# Editing an antibody Fv against a Caudoviricetes membrane-bound protein

The target was a membrane-bound protein from Caudoviricetes: MRITVEVRNGGVTESGLSLVDRDGNRYHWITRRYSSPLFYLLDNEWLKVRLTVLEDGWGIKFARNVRVVK

The starting Fv, numbered sequentially along each of its heavy (HC) and light (LC) chains, was: VH: EVQLLESGGGLVQPGGSLRLSCAASGFTVDDFFMSWVRQAPGKGLEWVSTIVAFRDRTYDAESVKGRFTISRDNSKNTLYLQMNSLRAEDTAVYYCAKQADDDDDDDDDDYDEPWGQGTLVTVSS VL: QSALTQPRSVSGSPGQSVTISCTGTRSNDIRLPEVSWYQQHPGKAPKVIIYDVNKRQSGVPDRFSGSKSGNTASLTISGLQAEDEADYYCSALKIKKLLFGGGTKVTVL

The two are predicted to dock like this:
């Protein structure tokens, strides 16, 4: 499911970056790229992104195709 | 067509100042990490400074920290490098470069990582 | 002193394969970051040929390939041709810094 949401940096993980929306939903973004501006958000900084949500059988949400929206 | 055009290079005395410009077309500079990279005559590539996409946050190489300032003017789609307190070791060709987006989709032509042709800065007395 | 280690030069005959290594250090570790490769012919600006470790830039022949294992990235040029004679640089973007290798001169017999 493709959504548009504001996110903050939820922390660097072993496989990439955790993104957190304003409702507290956490999306695990699997990435090996530090070229995304999302890695460089300070505390209390938000960016609007479009991303594809994938959910596993345990309800864990993952993000794919993450793109900053203007 | 994505293009980068550097300008503002020239001969300057040690301790002087110079501002380099990088005019971009075919993409929006605010959407990407933009960097200055330099190459001294006969030497390899050396990172100078980077400005983060969508933010005015910048990172500088230790050799230029406090002397050089990267910036952009989104109304002119132009990247700048303000160089102060120039030294002989700053003599180089200066390139501006666009970083590719990391999770791009097929509707965008930001796969390209173009570099400009460079502008020569010579610091000599 | 470059942040990433590359061999100074490699050489091969036309049609052979050459591989260029790019190794990080403890402080400039490249296990996680994406790696790009640049080709620079004499008197010209560098151009990207491989990005995100193994993705070819548009217009780059498929005889160029990239890989990474642990802290070492590799560029392989198969079917070596005269126009491949150039300098090649690896780079990696880490948080707060952009790393470059020292460059490798590829010579074609």
């Amino acid at each position: 499911m493709r959504i548009t949401v504001e996110v903050r940096n939820g922390g660097v993980t072993e496989s990439g970056l955790s993104l957190v929306d304003r409702d507290g939903n956490r999306y695990h973004w699997i990435t090996r790229r530090y070229s995304s501006p999302l890695f460089y958000l300070l505390d209390n900084e938000w960016l609007k992104v479009r991303l594809t949500v994938l959910e596993d059988g345990w309800g864990i949400k993952f993000a794919r195709n993450v793109r900053v929206v203007k | 067509e994505v293009q980068l055009l550097e300008s503002g290079g020239g001969l300057v005395q040690p301790g002087g100042s110079l501002r380099l410009s990088c005019a971009a077309s075919g993409f929006t500079v605010d959407d990407f990490f933009m960097s200055w990279v330099r190459q001294a005559p006969g030497k390899g590539l050396e990172w100078v400074s980077t400005i983060v996409a969508f933010r005015d946050r910048t990172y500088d190489a230790e050799s230029v920290k406090g002397r050089f300032t990267i910036s952009r003017d989104n109304s002119k789609n132009t990247l700048y490098l303000q160089m102060n307190s120039l030294r002989a070791e700053d003599t180089a060709v200066y390139y501006c470069a666009k970083q590719a987006d990391d999770d791009d989709d097929d509707d965008d032509d930001d796969y390209d990582e173009p570099w400009g042709q460079g502008t020569l800065v010579t610091v000599s007395s | 002193q470059s942040a990433l280690t590359q061999p100074r030069s490699v050489s091969g005959s036309p049609g052979q394969s050459v591989t260029i290594s790019c190794t990080g250090t403890r402080s400039n570790d490249i296990r996680l970051p994406e790696v790009s490769w640049y080709q620079q012919h004499p008197g010209k600006a560098p151009k990207v040929i491989i990005y995100d470790v193994n993705k070819r830039q548009s217009g780059v022949p498929d005889r160029f390939s990239g890989s990474k294992s642990g802290n070492t990235a590799s560029l392989t040029i198969s079917g070596l041709q005269a126009e491949d004679e150039a300098d090649y640089y690896c780079s990696a973007l880490k948080i707060k810094k952009l790393l470059f290798g020292g460059g490798t001169k590829v010579t074609v017999l």

Every structure and binding effect described here was computed rather than measured.

## HC CDR2 and the light-chain loops

The first mutant changed HC arginine 57 to asparagine in CDR2 and HC aspartate 108 to leucine in CDR3, and was predicted to bind more weakly than its parent, the best design so far. HC Arg57 had formed a salt bridge with target Glu45, hydrogen-bonded to the backbone of target Tyr40 and rested against target Leu42, whereas HC Asp108 had no steady partner. The mutant could not be placed reliably on the target. Asparagine lacks arginine's reach and charge, though either edit could have been responsible.

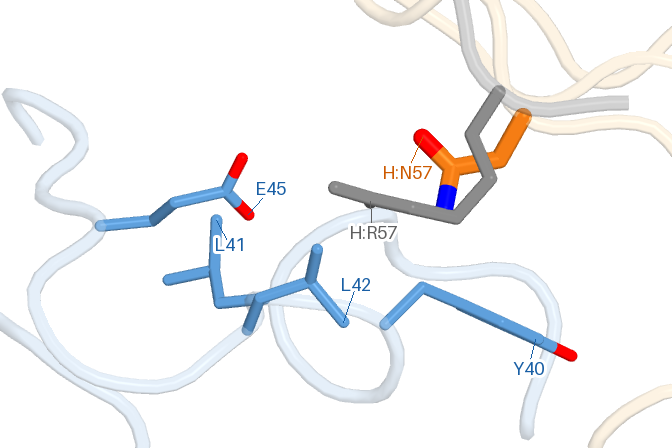
HC arginine 57 to asparagine, with the old side chain in gray, the new one in orange, and target Tyr40, Leu41, Leu42 and Glu45 in blue. These views use one predicted model apiece and draw its polar contacts as dashes; the description keeps to bonds found in a majority of the models.

Changing LC glutamate 34 to proline in CDR1 left predicted binding about the same. The glutamate had touched target Arg33 and hydrogen-bonded to target Ser35. Proline lay against target Arg32 instead, and LC Ile95 picked up target Phe39, so new packing may have offset the lost bond. The parent was retained.

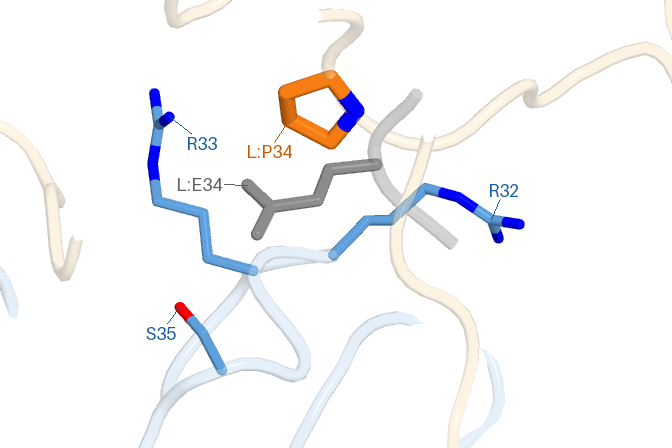
LC glutamate 34 to proline, beside target Arg32, Arg33 and Ser35.

A mutant pairing HC arginine 57 to aspartate with LC proline 33 to glutamine, in CDR1, came out behind in the prediction. Its binding geometry was uncertain. Aspartate would bring a negative charge toward target Glu45, where arginine had offered a positive one, but the proline that had rested on target Tyr34 was gone too, so the cause remained open.

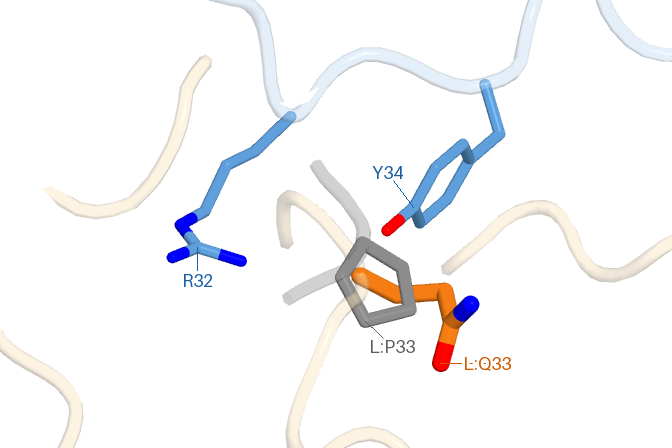
LC proline 33 to glutamine, near target Arg32 and Tyr34.

On its own, LC proline 33 to tyrosine was inferior by the score. No dependable model showed what became of the contact with target Tyr34. Proline is compact and restricts the backbone, so a large aromatic replacement may have crowded the site or loosened the loop.

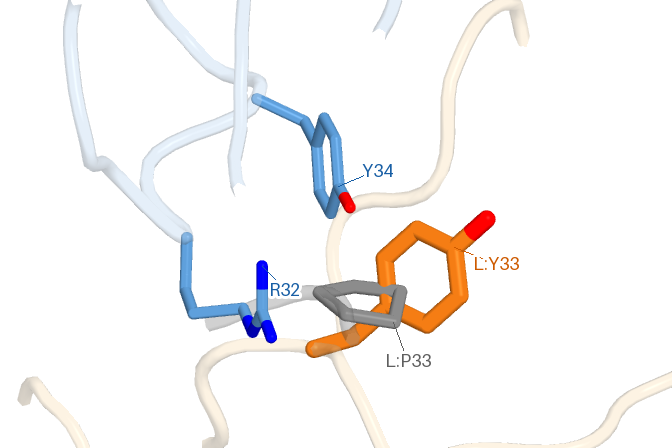
LC proline 33 to tyrosine, near target Arg32 and Tyr34.

With LC aspartate 52 to alanine in CDR2 and LC isoleucine 95 to valine in CDR3, the Fv was predicted to bind worse. Alanine could not keep the aspartate's salt bridge to target Arg33, and valine offered less nonpolar surface where isoleucine had met target Tyr34 and Tyr40. Either loss could have mattered, and the modelled complex was too uncertain to interpret.

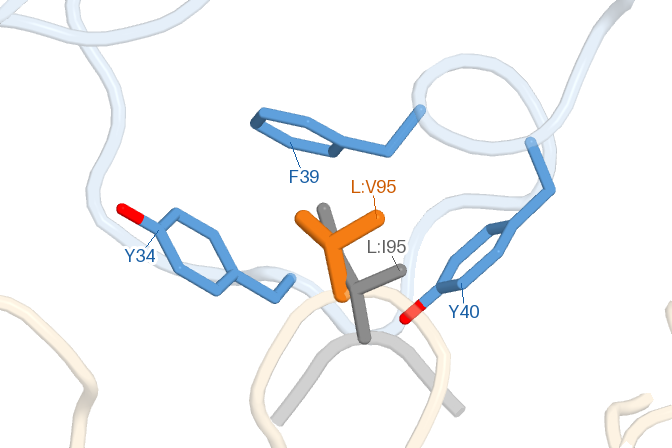
LC isoleucine 95 to valine, with target Tyr34, Phe39 and Tyr40.

HC alanine 53 to proline in CDR2, together with HC aspartate 105 to tyrosine in CDR3, also came out behind in the prediction. The alanine had touched target Pro37, while the aspartate had no lasting contact. Proline might have strained the loop, but without a trustworthy structure the contacts did not explain the result.

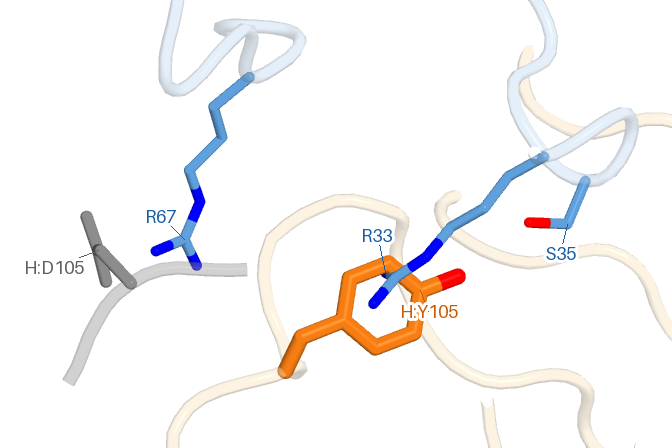
HC aspartate 105 to tyrosine, with target Arg33, Ser35 and Arg67.

## The CDR1 loops and their neighbors

LC leucine 32 to phenylalanine, in CDR1, came out about level with the parent. Leucine had only grazed target Arg32 and Tyr34, whereas the larger ring reached target Glu14, Ser15 and Tyr34. LC Lys55 also no longer sat near the like charge of target Arg33. These apparent gains brought no predicted benefit, and the starting design remained the parent.

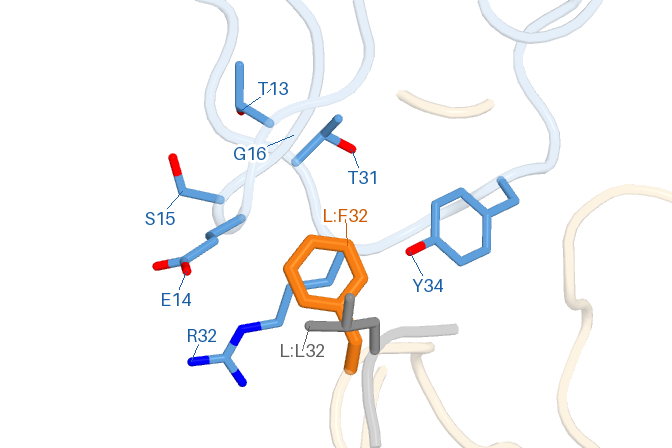
LC leucine 32 to phenylalanine, with target Glu14, Ser15, Arg32 and Tyr34.

The next mutant combined HC aspartate 30 to glutamate with LC leucine 32 to asparagine, one in each CDR1, and was predicted to bind more tightly. LC Asn32 settled against target Arg32 and Tyr34 and hydrogen-bonded to that arginine's backbone, which a leucine side chain cannot do. The longer HC Glu30 just reached target Lys70, where aspartate had made no steady contact.

Elsewhere, HC Asp103 gained a salt bridge to target Arg67, LC Pro33 shifted from target Tyr34 to Arg32, and HC Ala53 and Phe54 drew away from target Pro37. Better polar pairing plausibly outweighed the lost packing, although neither edit was tested alone. This mutant became the parent.

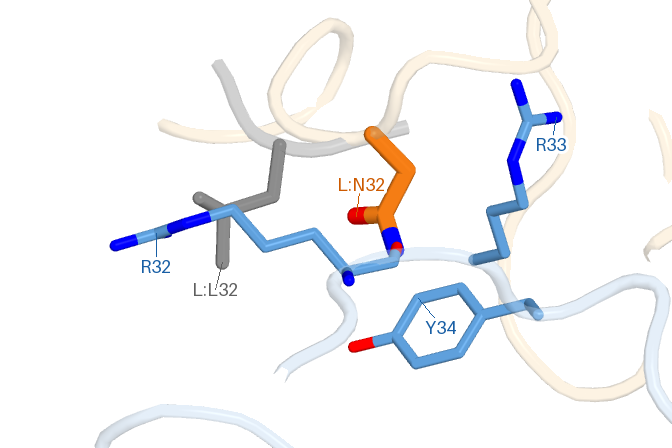
LC leucine 32 to asparagine, beside target Arg32, Arg33 and Tyr34.

Adding HC aspartate 106 to histidine in CDR3 and LC proline 33 to glutamine gave a mutant that was inferior by the score. Histidine lost the aspartate's faint contact with target Asn65. Glutamine lay on target Tyr34 instead of the proline's partners, target Arg32 and Arg33, and neighboring LC Asn32 lost its hold on target Arg32. Renewed HC packing on target Pro37 apparently did not compensate.

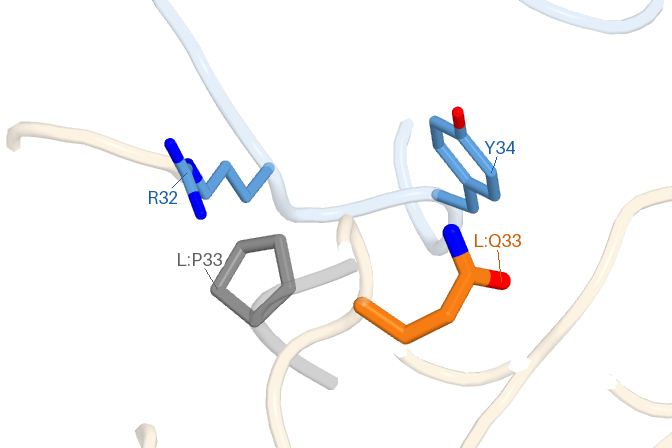
LC proline 33 to glutamine, with target Arg32 and Tyr34.

Predicted binding hardly moved when LC glutamate 34 to proline was combined with LC leucine 93 to glutamate in CDR3. Proline again met target Arg32, giving up hydrogen bonds to target Tyr34 and Ser35. LC Glu93 traded the leucine's packing on those two residues for a hydrogen bond to target Ser35, perhaps replacing one of those lost. LC Asn32 let go of target Arg32, while LC CDR3 gained contacts with target Phe39 and Tyr40. The parent was unchanged.

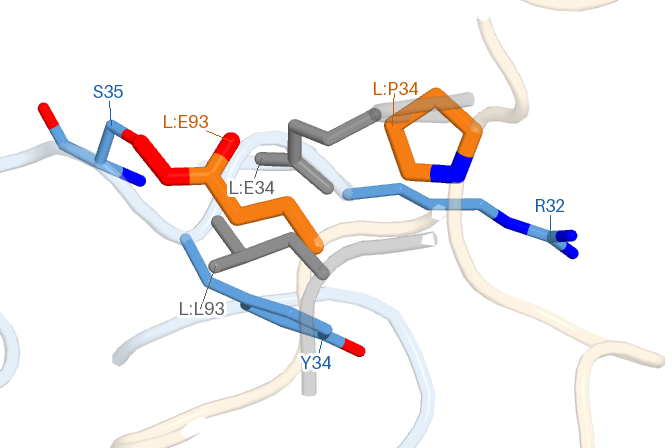
LC glutamate 34 to proline and LC leucine 93 to glutamate, with target Arg32, Tyr34 and Ser35.

## HC CDR2 and the CDR3 loops

Two CDR3 edits, HC aspartate 104 to asparagine and HC aspartate 109 to glycine, made no clear difference by the score and were not kept. The similarly sized asparagine preserved contact with target Asn65, and HC position 109 had no steady partner in either form. Although some packing on target Arg32 and Arg67 disappeared, neither negative charge seemed essential.

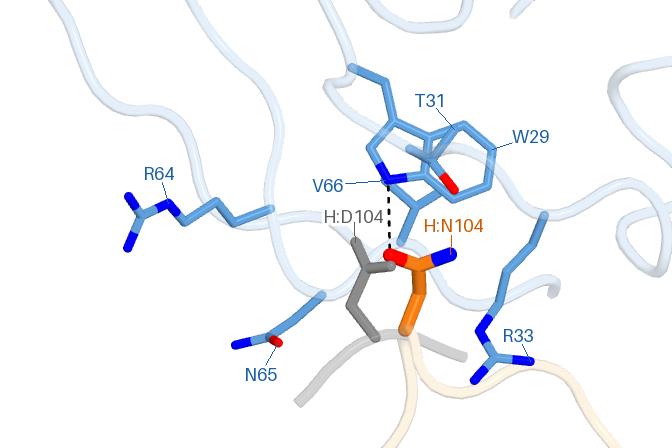
HC aspartate 104 to asparagine, among target Trp29, Arg33, Arg64 and Asn65.

HC tyrosine 59 to arginine, in CDR2, was predicted to bind about as well as the parent, which stayed. Arginine's long side chain lay against target Tyr40, as the ring had. LC Ile95 gained contacts with target Phe39 and Tyr40 while HC Phe33 lost those with target Ser36 and Pro37, possibly an even exchange.

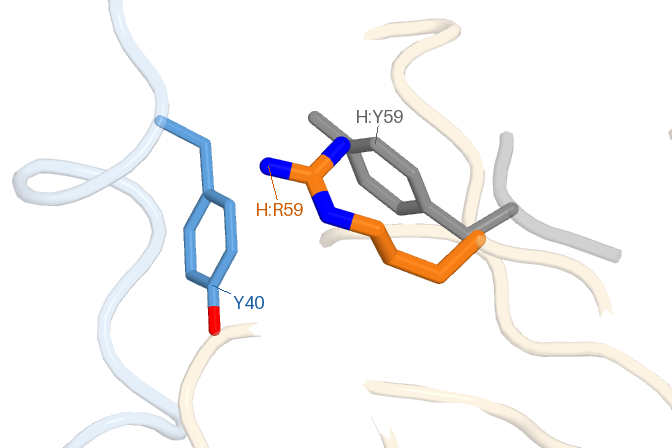
HC tyrosine 59 to arginine, next to target Tyr40.

Bringing together HC alanine 53 to proline and LC proline 33 to tyrosine produced a mutant predicted to bind far more weakly. In the parent, the alanine had only brushed target Pro37, and the proline had sat against target Arg32 and Arg33. No reliable bound arrangement emerged. Adding a proline to one loop and removing one from another may have disturbed both.

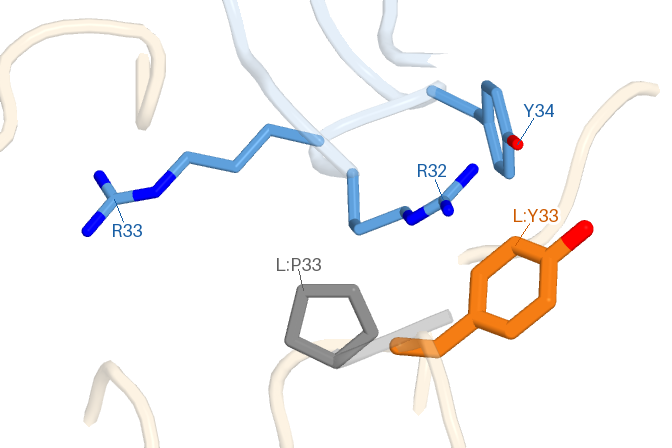
LC proline 33 to tyrosine, with target Arg32, Arg33 and Tyr34.

HC arginine 55 to isoleucine in CDR2, with LC leucine 93 to glutamate, came out far ahead in the prediction. The arginine had formed a salt bridge with target Glu45, bonded to the backbone of target Trp46 and touched target Leu47. Isoleucine instead nestled among target Pro37, Tyr40, Leu41 and Leu47. Covering such a nonpolar patch can be worth more than a salt bridge that competes with water.

LC Glu93 hydrogen-bonded to target Ser35 and LC Ile95 reached target Val12, while LC Asn32 again released target Arg32. The earlier mutant carrying LC Glu93 had been neutral, but it contained another edit too, so the gain could not be assigned to isoleucine alone. Both edits passed into the new parent.

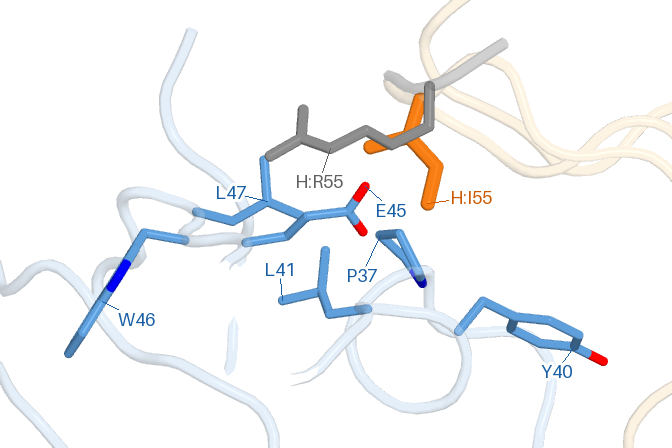
HC arginine 55 to isoleucine, among target Pro37, Tyr40, Leu41, Glu45, Trp46 and Leu47.

A mutant with HC aspartate 102 to tyrosine and LC lysine 96 to tyrosine, one in each CDR3, was predicted to bind far worse. The original residues had used their backbones to hydrogen-bond to target Arg33 and Tyr40, respectively. Bulky rings might have displaced those backbones, but the model was too uncertain to show it.

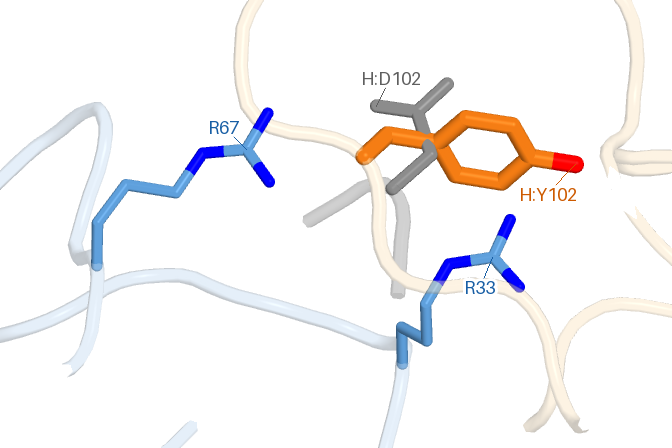
HC aspartate 102 to tyrosine, with target Arg33 and Arg67.

HC tyrosine 59 to methionine plus HC aspartate 104 to phenylalanine roughly tied with the parent and was not carried forward. Methionine maintained contact with target Tyr40, while phenylalanine left the aspartate's partner, target Asn65, for target Arg33. Aromatic rings can pair favorably with arginine, but no net gain was predicted.

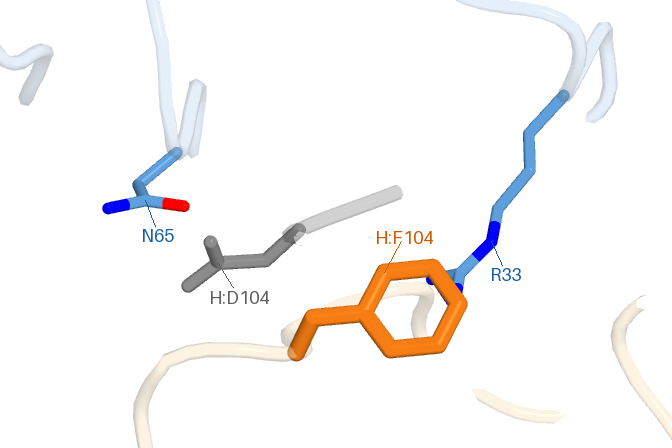
HC aspartate 104 to phenylalanine, with target Arg33 and Asn65.

The single edit HC tyrosine 59 to valine was superior by the score and was kept. Valine scarcely reached target Tyr40, against which the tyrosine had rested, and LC Ile95 also lost contact with that target residue. Meanwhile, the backbone of HC Asp101 gained a hydrogen bond to target Arg33. Since the longer arginine and methionine had kept the contact without benefit, a shorter side chain may have let the interface settle more favorably.

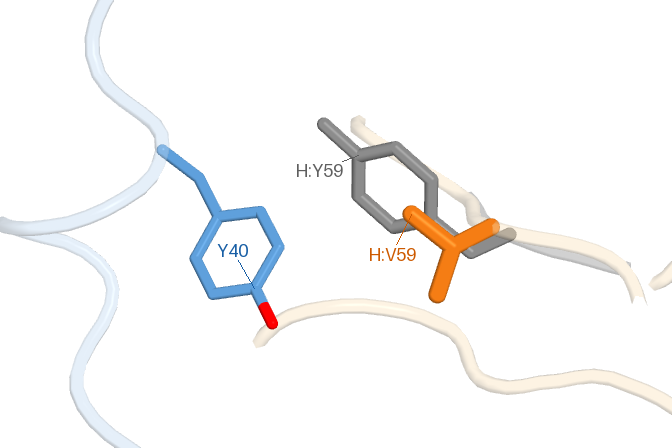
HC tyrosine 59 to valine, next to target Tyr40.

## The whole interface

That mutant was the best design overall, carrying HC Glu30, Ile55 and Val59 with LC Asn32 and Glu93. It was predicted to bind far better than the starting Fv, with moderate confidence in the modelled interface.

Its sequence was: VH: EVQLLESGGGLVQPGGSLRLSCAASGFTVEDFFMSWVRQAPGKGLEWVSTIVAFIDRTVDAESVKGRFTISRDNSKNTLYLQMNSLRAEDTAVYYCAKQADDDDDDDDDDYDEPWGQGTLVTVSS VL: QSALTQPRSVSGSPGQSVTISCTGTRSNDIRNPEVSWYQQHPGKAPKVIIYDVNKRQSGVPDRFSGSKSGNTASLTISGLQAEDEADYYCSAEKIKKLLFGGGTKVTVL

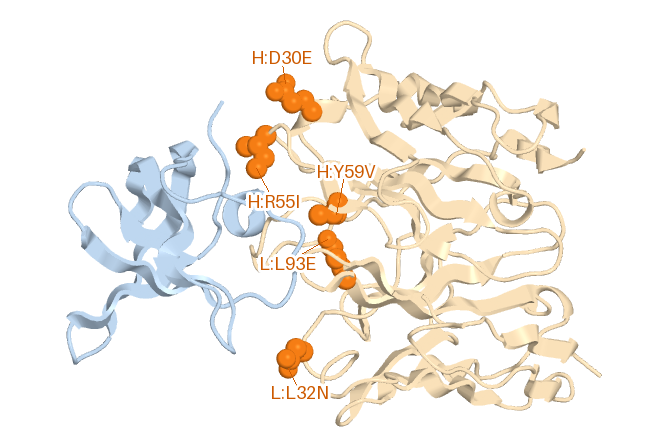
The final complex, with the target in pale blue, the binder in pale orange and side chains that differ from the start as orange spheres.

The predictions favored a nonpolar center, with HC Phe33, Val52 and Ile55 covering target Pro37 and Tyr40, and LC Ile95 against target Val12, Tyr34 and Phe39. Alongside it, they preferred a small branched residue at HC 59, the only gain traced to a single edit.

Around that center they favored complementary charges: HC Arg57 for target Glu45, and acidic HC Glu30, HC Asp101, HC Asp105 and LC Asp52 for target Lys70, Arg67, Arg64 and Arg33, respectively. Polar residues suited LC 32 and 93, while LC 34 and HC 104 tolerated change.

The predictions favored keeping proline at LC 33, where tyrosine alone was detrimental. On the less certain evidence of paired edits, they also argued against replacing HC Arg57, putting proline at HC 53, trimming LC Asp52 and Ile95 together, or placing tyrosines at both HC 102 and LC 96.